The target is a heavy-metal-associated domain-containing protein from Blautia sp.

Target sequence: NKTLVKVTVNVEGMMCGHCEAHVNKAIQAAFGAEDVVSSHENGTTVFSVPEKVDEAKVEEVIKEAGYEFKGITQE

Starting antibody Fv, numbered sequentially along each chain: VH: QVQLQQPGAELVKPGASVKLSCKASGYTFTKEVAHWVKQRPGRGLEWIGRINTAKGKVAYNEKFKSKATLTVDKPSSTAYMALSSLTSADSAVYYCARALYDEYYVLTYWGQGTTLTVSS VL: QAVVTQESALTTSPGETVTLTCRSSTGAIKDFNLVNWVQEKPDHLFTGLIGGMFERIPGVPARFSGSLIGDKAALTITGGQTEDEAIYFCALMRDGLMVFGGGTKLTVL

A model of the two together, with the target as the first chain:
Amino acid sequence: NKTLVKVTVNVEGMMCGHCEAHVNKAIQAAFGAEDVVSSHENGTTVFSVPEKVDEAKVEEVIKEAGYEFKGITQE
Amino acid sequence: QVQLQQPGAELVKPGASVKLSCKASGYTFTKEVAHWVKQRPGRGLEWIGRINTAKGKVAYNEKFKSKATLTVDKPSSTAYMALSSLTSADSAVYYCARALYDEYYVLTYWGQGTTLTVSS
Amino acid sequence: QAVVTQESALTTSPGETVTLTCRSSTGAIKDFNLVNWVQEKPDHLFTGLIGGMFERIPGVPARFSGSLIGDKAALTITGGQTEDEAIYFCALMRDGLMVFGGGTKLTVL
């Protein structure tokens, strides 16, 4: 039994729900993650994966989508 | 009807500073992003920076980080850009563009631009 | 730093369909990327046309549409009119920064 890794990304520049959807789509495309949830109010994107992700890759994905990467926590 | 009012022209001497204004009317100035854009003949458009009017957070094009300072005055619905240490390279038309609150950073409304002339 | 490339000039005729493209030097543009299209008419008159790559700004004529064609963002004018003669800029958001393309001068003859 493997416990999923919860990844929390601090993201700035999301203005509303469509920005959230765009960030969710970028994360899903890059990592195959399910249940990606972005909140422009909290400035976060949260998703779960079976193993820790490359944090530099997450930063690249966020920046490429148009937004600012401000930090990441994996637990 | 949303309108962005900018002064038509400013004439300044090299070494001086100037504060350009962009006043919005026709909507409530609560959740938007104000962008500033420089246009010189034959050089296209250069993005200078943006300010999130609700949170006051700014982002600058690195080229302009030591040249431009963006601020807002919420009660008057006015965005400002201060330009310092002016040289002839700063002579250009400067536009403000505003996105009403939405998810796209959409450049919906544009001012008519301020023509800045830096001349000795 | 990203470079955004557009055709320098295109010519069309009234009633014809023309497509302008916008390409990024840093890689393929994807459908989740933030792309604006703006129109510049004489006397420095700028008008927003498209936001978020696909969404026509309210009040913009229906003949203007935004799309993704392969790895490029595109602006299509279906049934172009003489008043569409203008310079068209795309702008791409990356890392919280906006990058303009060089602009496409559209001539309608």

All structures and effects on binding here are a prediction model's estimates, and none has been measured.

## Mutant 1: VH Y105H, VL G96Q

Provided VH Y105H and VL G96Q are present, the binder's hold on the target is predicted to loosen greatly. In the starting design, VH Y105 in CDR-H3 lies against target M15, and VL G96 in CDR-L3 forms a backbone-to-backbone hydrogen bond with target G66. The mutant cannot be placed reliably on the target, so its contacts offer no explanation.

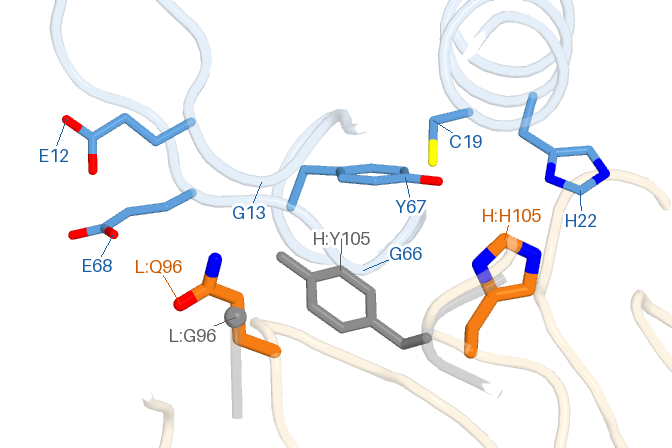
VL G96Q and VH Y105H, with old side chains gray, new ones orange, and target residues including G13, C19 and G66 blue. Throughout, dashed lines are the polar contacts of just the one model drawn; the description keeps to bonds found in a majority of the models.

## Mutant 2: VH Y104V, VL M93L

For this binder, VH Y104V with VL M93L greatly helps predicted binding. In CDR-H3, the tyrosine touched and hydrogen-bonded to target H18, whereas valine sits against target M15 and C16. In CDR-L3, leucine keeps the methionine's contact with target G66 and adds Y67.

Nearby, VH R50 trades its salt bridge to target E68 for contact with M15, VH Y105 reaches target C19, and VL L34 shifts from target Y67 to H22. Compact nonpolar side chains may seat the binder better against this sulfur-rich patch, though neither swap can take sole credit. Both carry forward.

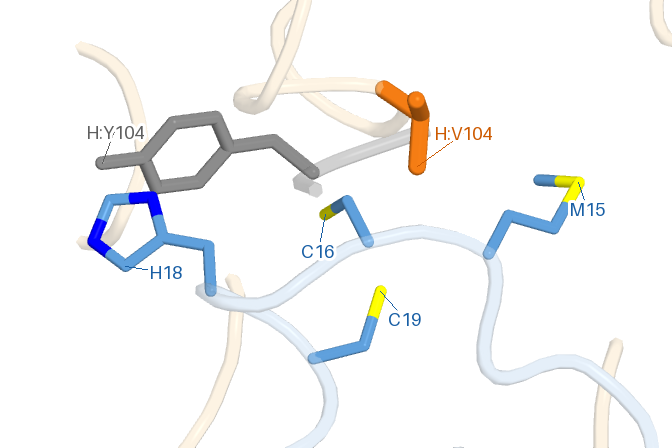
VH Y104V beside target M15, C16, H18 and C19.

## Mutant 3: VH Y105F, VL F32V

When VH Y105F and VL F32V are introduced, the modelled complex is much weaker than with the best design so far. VH Y105 hydrogen-bonds to the target's G13 backbone and touches M15 and C19. VL F32, in CDR-L1, covers target K25 and A26 and makes a backbone hydrogen bond to H22. Losing the hydroxyl of one or the ring of the other could matter, but the mutant gives no trustworthy arrangement to inspect.

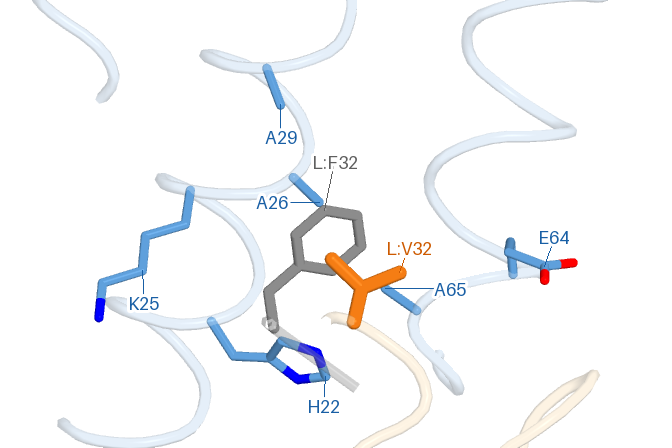
VL F32V near target H22, K25 and A26.

## Mutant 4: VH R50K, VH D102G

There is reason to expect that VH R50K with VH D102G makes binding much weaker. In CDR-H2, lysine keeps the arginine's contact with target M15 and adds a hydrogen bond to the G13 backbone. In CDR-H3, the aspartate's hydrogen bonds to target G17 and H18 disappear, and glycine only grazes H18.

New contacts form elsewhere, including a salt bridge from VH K55 to target E41, but VH Y105, VL F32 and VL L93 lose target M15, K25 and Y67, respectively. A more flexible CDR-H3 may disturb the packing by more than the new bonds repay.

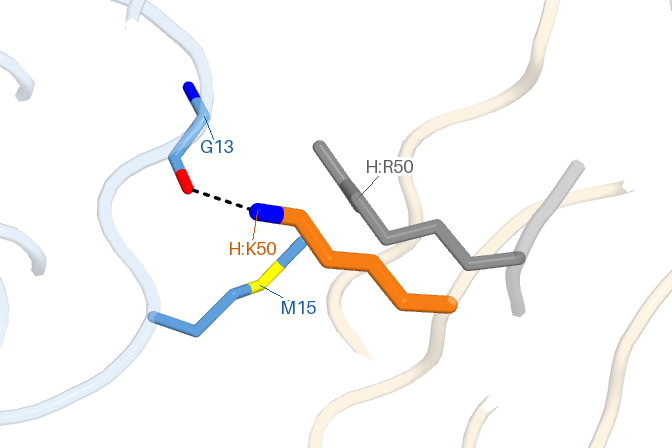
VH R50K beside target G13 and M15.

## Mutant 5: VL L34I

With VL L34I present, the binder's hold is predicted to tighten. Both leucine and isoleucine at this CDR-L1 position rest against H22 on a target helix, so the contacts do not explain the gain. Isoleucine branches closer to the backbone and may fit the histidine ring more snugly. The swap joins the best design so far.

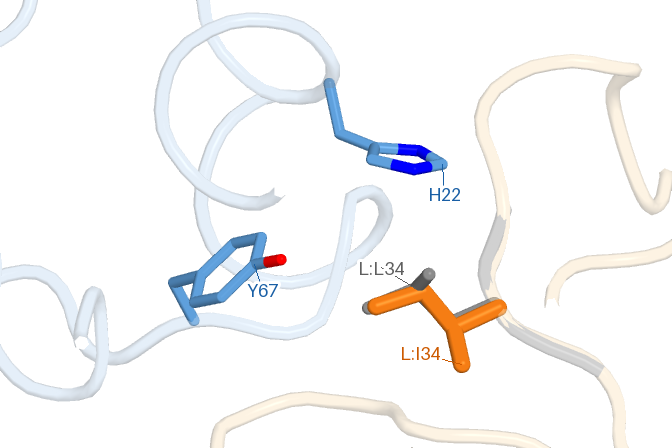
VL L34I beside target H22 and Y67.

## Mutant 6: VH K57R, V104I, Y105F

Together, VH K57R, V104I and Y105F severely hinder predicted binding. In CDR-H2, arginine fails to keep the lysine's salt bridge with target E12, despite sharing its charge. VH I104 holds target M15 but loses C16, while VH F105 keeps target C19 but loses M15 and the hydrogen bond to G13.

VH V33 and R50 also leave target M15, although VL M53 gains target H22. The cluster around the target's methionine largely comes apart, a plausible cause of the decline.

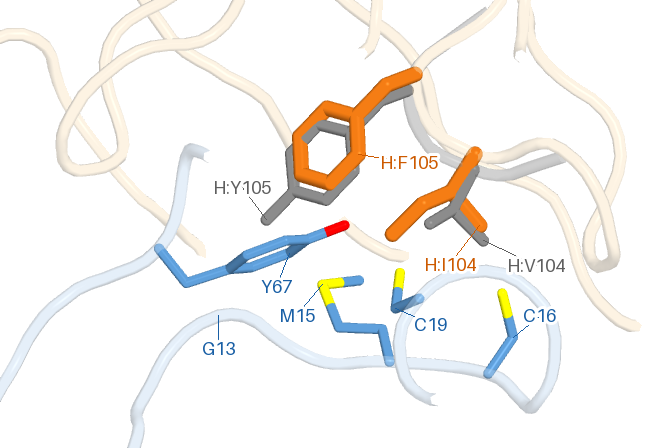
VH Y105F and V104I near target G13, M15, C16 and C19.

## Mutant 7: VL I34A, D95E

When VL I34A and D95E are introduced, the predicted complex is far weaker. Alanine scarcely reaches target H22, where isoleucine was well seated. In CDR-L3, glutamate keeps the aspartate's contacts with target K63, adding a salt bridge to it and a backbone hydrogen bond with target G66. The lost packing seems to outweigh these polar gains, although the glutamate may carry a cost of its own.

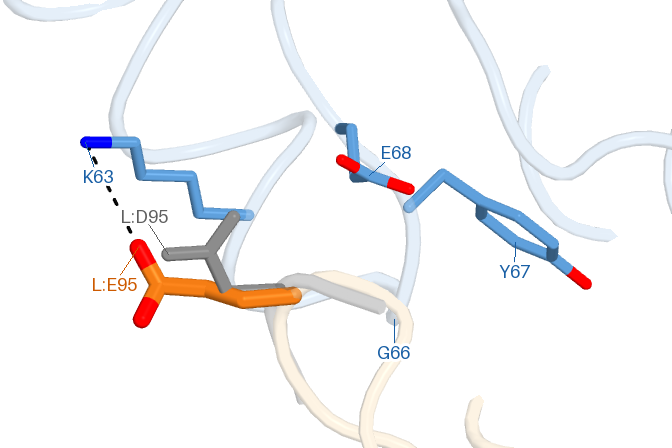
VL D95E beside target K63, G66, Y67 and E68.

## Mutant 8: VH R50Q, VL F32Y

VH R50Q with VL F32Y can be expected to make binding weaker. Glutamine only brushes target M15, which the longer arginine lay against, and VH V33 loses that methionine too. VL Y32 covers target K25 and A26 as phenylalanine did, but lacks the backbone hydrogen bond to H22. Either loss could account for the result.

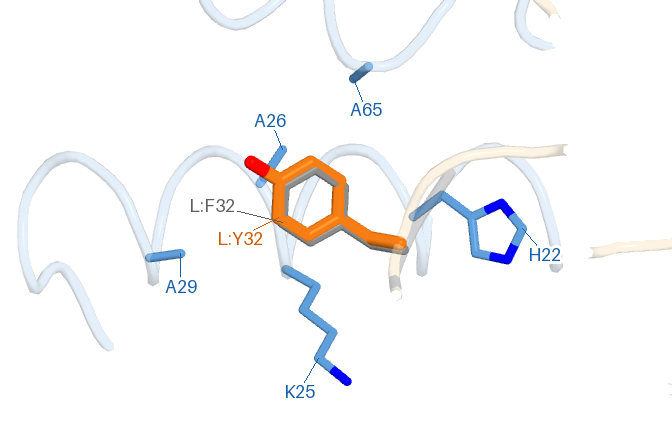
VL F32Y near target H22, K25, A26 and A65.

## Mutant 9: VL F32Y, R94Y, D95N

Provided VL F32Y, R94Y and D95N are present, the modelled hold on the target tightens. This time VL Y32 keeps the backbone bond to target H22 along with the packing at K25 and A26. In CDR-L3, VL Y94 gives up the arginine's hydrogen bond to the target's E64 backbone but lies across both K63 and E64. VL N95 preserves the aspartate's contacts with target K63.

An aromatic ring may suit the aliphatic stems of those two charged helix residues. The result also hints that VH R50Q was the liability in mutant 8. All three swaps carry forward.

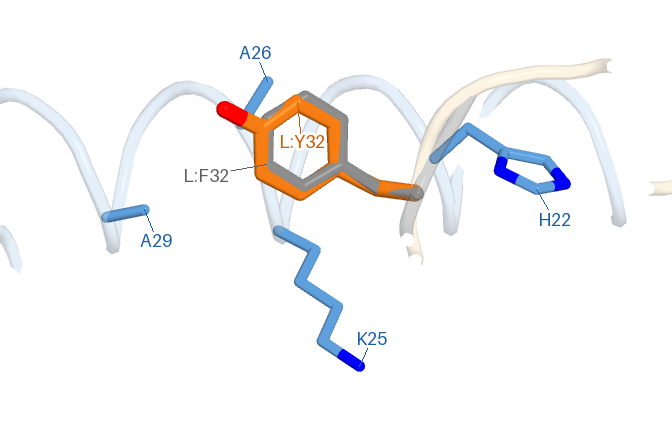
VL F32Y beside target H22, K25, A26 and A29.

## Mutant 10: VL Y94K, N95Y

For this binder, VL Y94K with N95Y strongly hinders computed binding. Lysine makes a salt bridge with target E64 but loses the ring's contact with K63. VL Y95 retains the asparagine's contacts with target K63 and adds packing and a hydrogen bond at E64. These richer contacts do not explain the drop, though it suggests that a ring at VL 95 cannot replace one at VL 94.

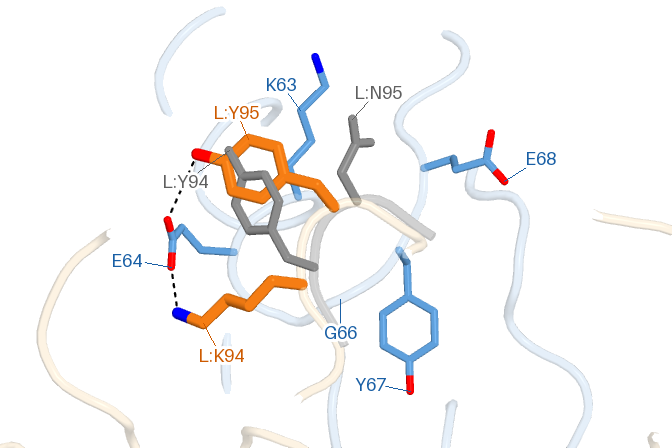
VL N95Y and Y94K near target K63 and E64.

## Mutant 11: VH V104L, VL N95E

Once VH V104L and VL N95E are introduced, the complex is predicted to be weaker. Leucine touches target M15 and C16 just as valine does. Glutamate again adds a salt bridge to target K63 and a backbone bond with G66. No lost contact accounts for the decline. Leucine may fit less neatly, or the charge pair may not repay the cost of shedding water.

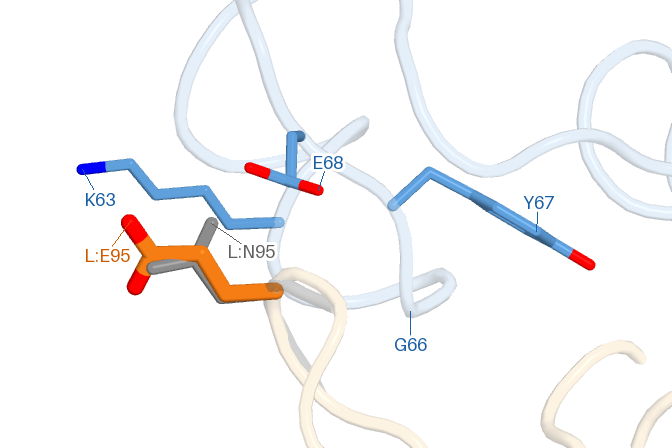
VL N95E beside target K63, G66, Y67 and E68.

## Mutant 12: VL G96D

There is reason to expect that VL G96D makes binding weaker. The backbone hydrogen bond with target G66 survives, but the swap places a carboxylate close to target E68, where glycine had no side chain. Repulsion between the two acids is a likely cause, and the added bulk may contribute.

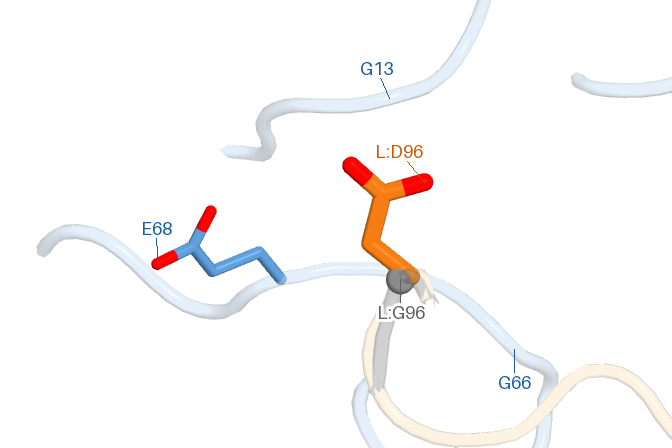
VL G96D beside target G13, G66 and E68.

## Mutant 13: VL I34Q, G96W

With VL I34Q and G96W present, the binder's hold is predicted to loosen sharply. Glutamine stays against target H22 and adds a hydrogen bond to Y67. Tryptophan keeps the backbone bond with target G66 and leans on E68. Elsewhere, VH D102 loses its backbone bond to target H18. The large ring may shift the binder, or a polar side chain may be a poor substitute for VL I34.

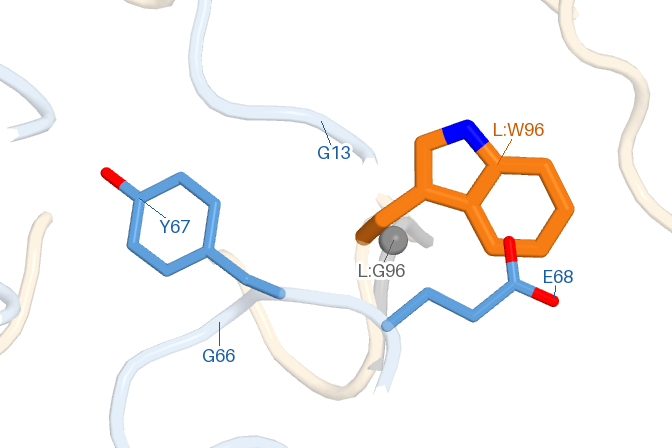
VL G96W beside target G13, G66, Y67 and E68.

## Mutant 14: VH D102E, VL Y32G, VL G96F

In combination, VH D102E, VL Y32G and VL G96F greatly hinder predicted binding. VH E102 loses the backbone bond to target H18 and only skims C16 and H18. VL G32 keeps its backbone bond to target H22 but leaves K25 and A26 uncovered. VL F96, like the tryptophan, retains the bond with target G66 and touches E68.

VH Y105 also loses target C19, and VL L93 loses target Y67. Packing thins in several places, so the cost may well be shared.

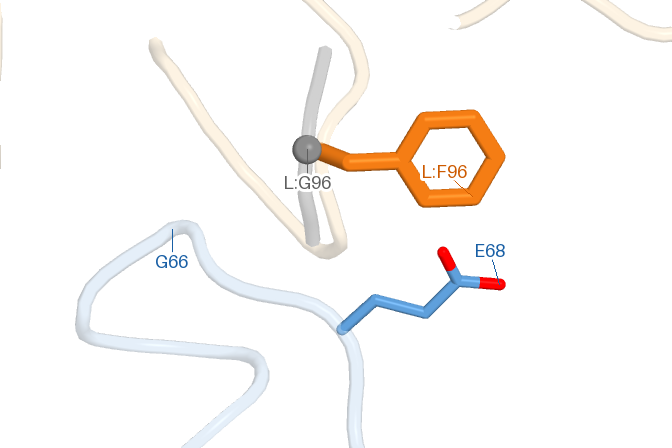
VL G96F beside target G66 and E68.

## Mutant 15: VH V33I, D102E

When VH V33I and D102E are introduced, the modelled complex is about as tight as before. In CDR-H1, isoleucine meets target M15 as valine does. Glutamate again gives up the backbone bond to target H18 for glancing contacts with C16, G17 and H18. Unless the swaps offset each other, that bond matters little, which points to the VL swaps as the main cost in mutant 14. The best design so far is unchanged.

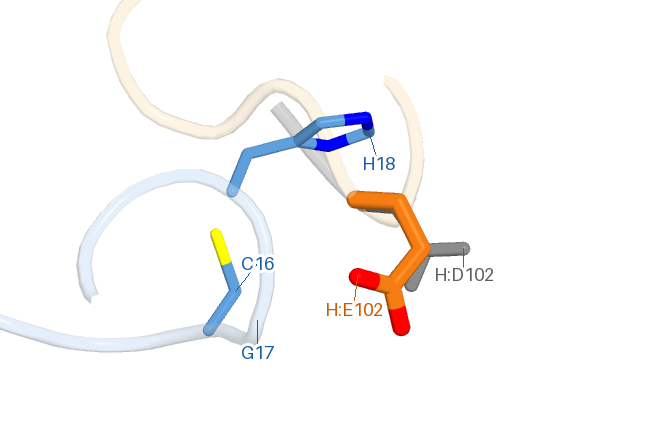
VH D102E beside target C16, G17 and H18.

## Mutant 16: VH V104P, VL M53D

VH V104P with VL M53D can be expected to make binding stronger. Proline keeps the valine's contacts with target M15 and C16 and adds C19. In CDR-L2, where methionine had no lasting contact, aspartate hydrogen-bonds to target H18 and H22.

VH E103 exchanges packing against target H18 for a hydrogen bond, VH D102 loses its bond to that histidine, and VL Y32 settles against target H22. Proline may stiffen CDR-H3 in a useful shape, while a carboxylate is a natural partner for two histidines. Their shares cannot be separated, and both carry forward.

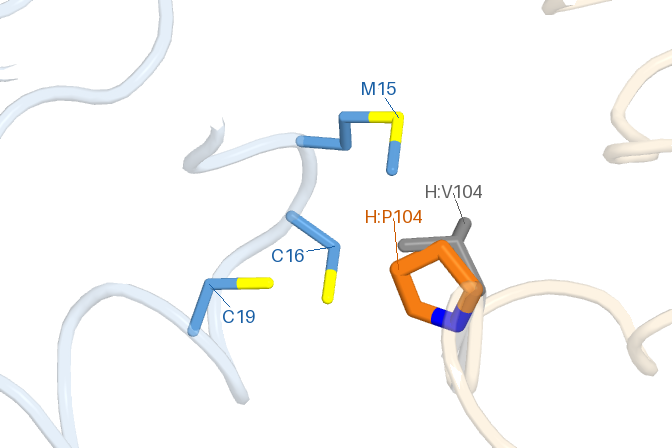
VH V104P beside target M15, C16 and C19.

## Mutant 17: VH K57T, VL L93F, VL Y94R

Provided VH K57T, VL L93F and VL Y94R are present, the hold on the target is expected to loosen. Short, uncharged threonine loses the salt bridge to target E12. Phenylalanine touches target G66 and Y67 as leucine does. Arginine regains the hydrogen bond to the target's E64 backbone but leaves K63. A few contacts appear elsewhere, including VH N52 against target M15, but apparently they do not offset the losses.

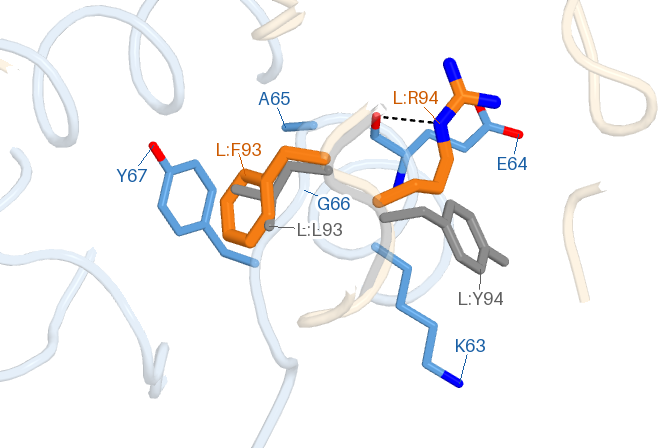
VL L93F and Y94R near target K63, E64, G66 and Y67.

## Mutant 18: VH Y105L, VL N95Y

For this binder, VH Y105L with VL N95Y severely hinders predicted binding. VH Y105 bonds to the target's G13 backbone and touches M15 and C19, while VL N95 holds target K63. The mutant's placement is too uncertain for new contacts to be read. Leucine lacks both the ring and the hydroxyl, a plausible cost, but VL Y95 also featured in the decline of mutant 10.

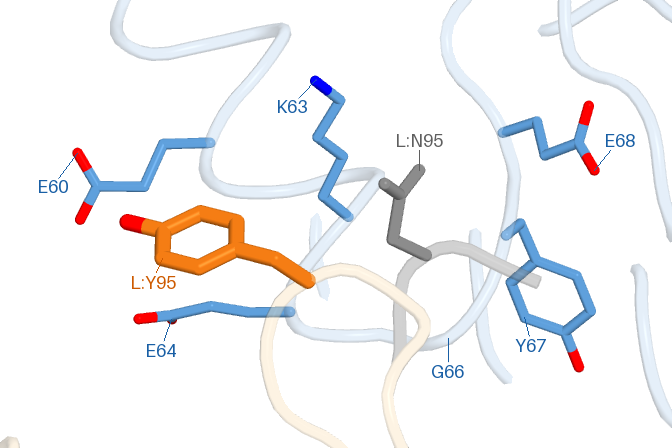
VL N95Y near target K63, E64 and G66.

## The best design and what the target favors

The best design overall is mutant 16, predicted to bind far better than the start and modelled with a confident interface. It differs from the start by VH Y104P and by VL F32Y, L34I, M53D, M93L, R94Y and D95N.

Final sequence: VH: QVQLQQPGAELVKPGASVKLSCKASGYTFTKEVAHWVKQRPGRGLEWIGRINTAKGKVAYNEKFKSKATLTVDKPSSTAYMALSSLTSADSAVYYCARALYDEPYVLTYWGQGTTLTVSS VL: QAVVTQESALTTSPGETVTLTCRSSTGAIKDYNIVNWVQEKPDHLFTGLIGGDFERIPGVPARFSGSLIGDKAALTITGGQTEDEAIYFCALLYNGLMVFGGGTKLTVL

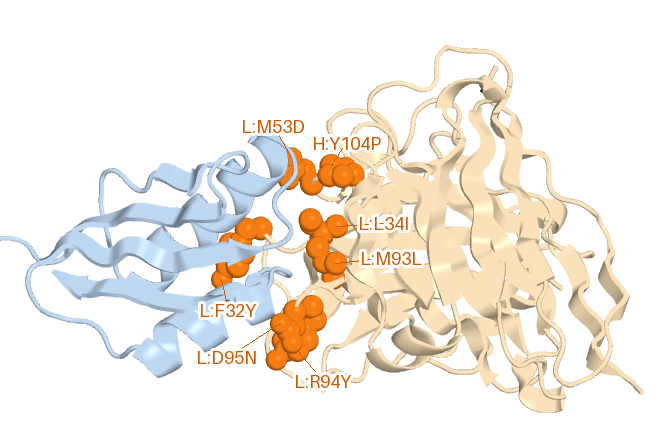
The final complex, with the target pale blue, the binder pale orange and side chains that differ from the start as orange spheres.

The predictions favor close packing around target M15, C16 and C19. VH V33 and R50 flank the methionine, a compact proline or valine suits VH 104, and VH Y105 adds a hydrogen bond to the target's G13 backbone. Every mutant replacing that tyrosine fares much worse, though each carries other swaps. VH K57 supplies a salt bridge to target E12.

Along the target helix bearing H18 and H22, they favor isoleucine at VL 34, the only gain isolated by a single swap, together with aspartate at VL 53 and an aromatic ring at VL 32 over target K25 and A26. Against target K63 to Y67, they favor leucine at VL 93, tyrosine at VL 94, neutral asparagine at VL 95 and glycine at VL 96.

They argue against loosening the cluster around target M15, shrinking VL 32 or VL 34, and placing bulk or negative charge at VL 96 near target E68. Extra salt bridges and hydrogen bonds often appear in mutants predicted to bind worse, so they are a poor reason to give up packing that already fits.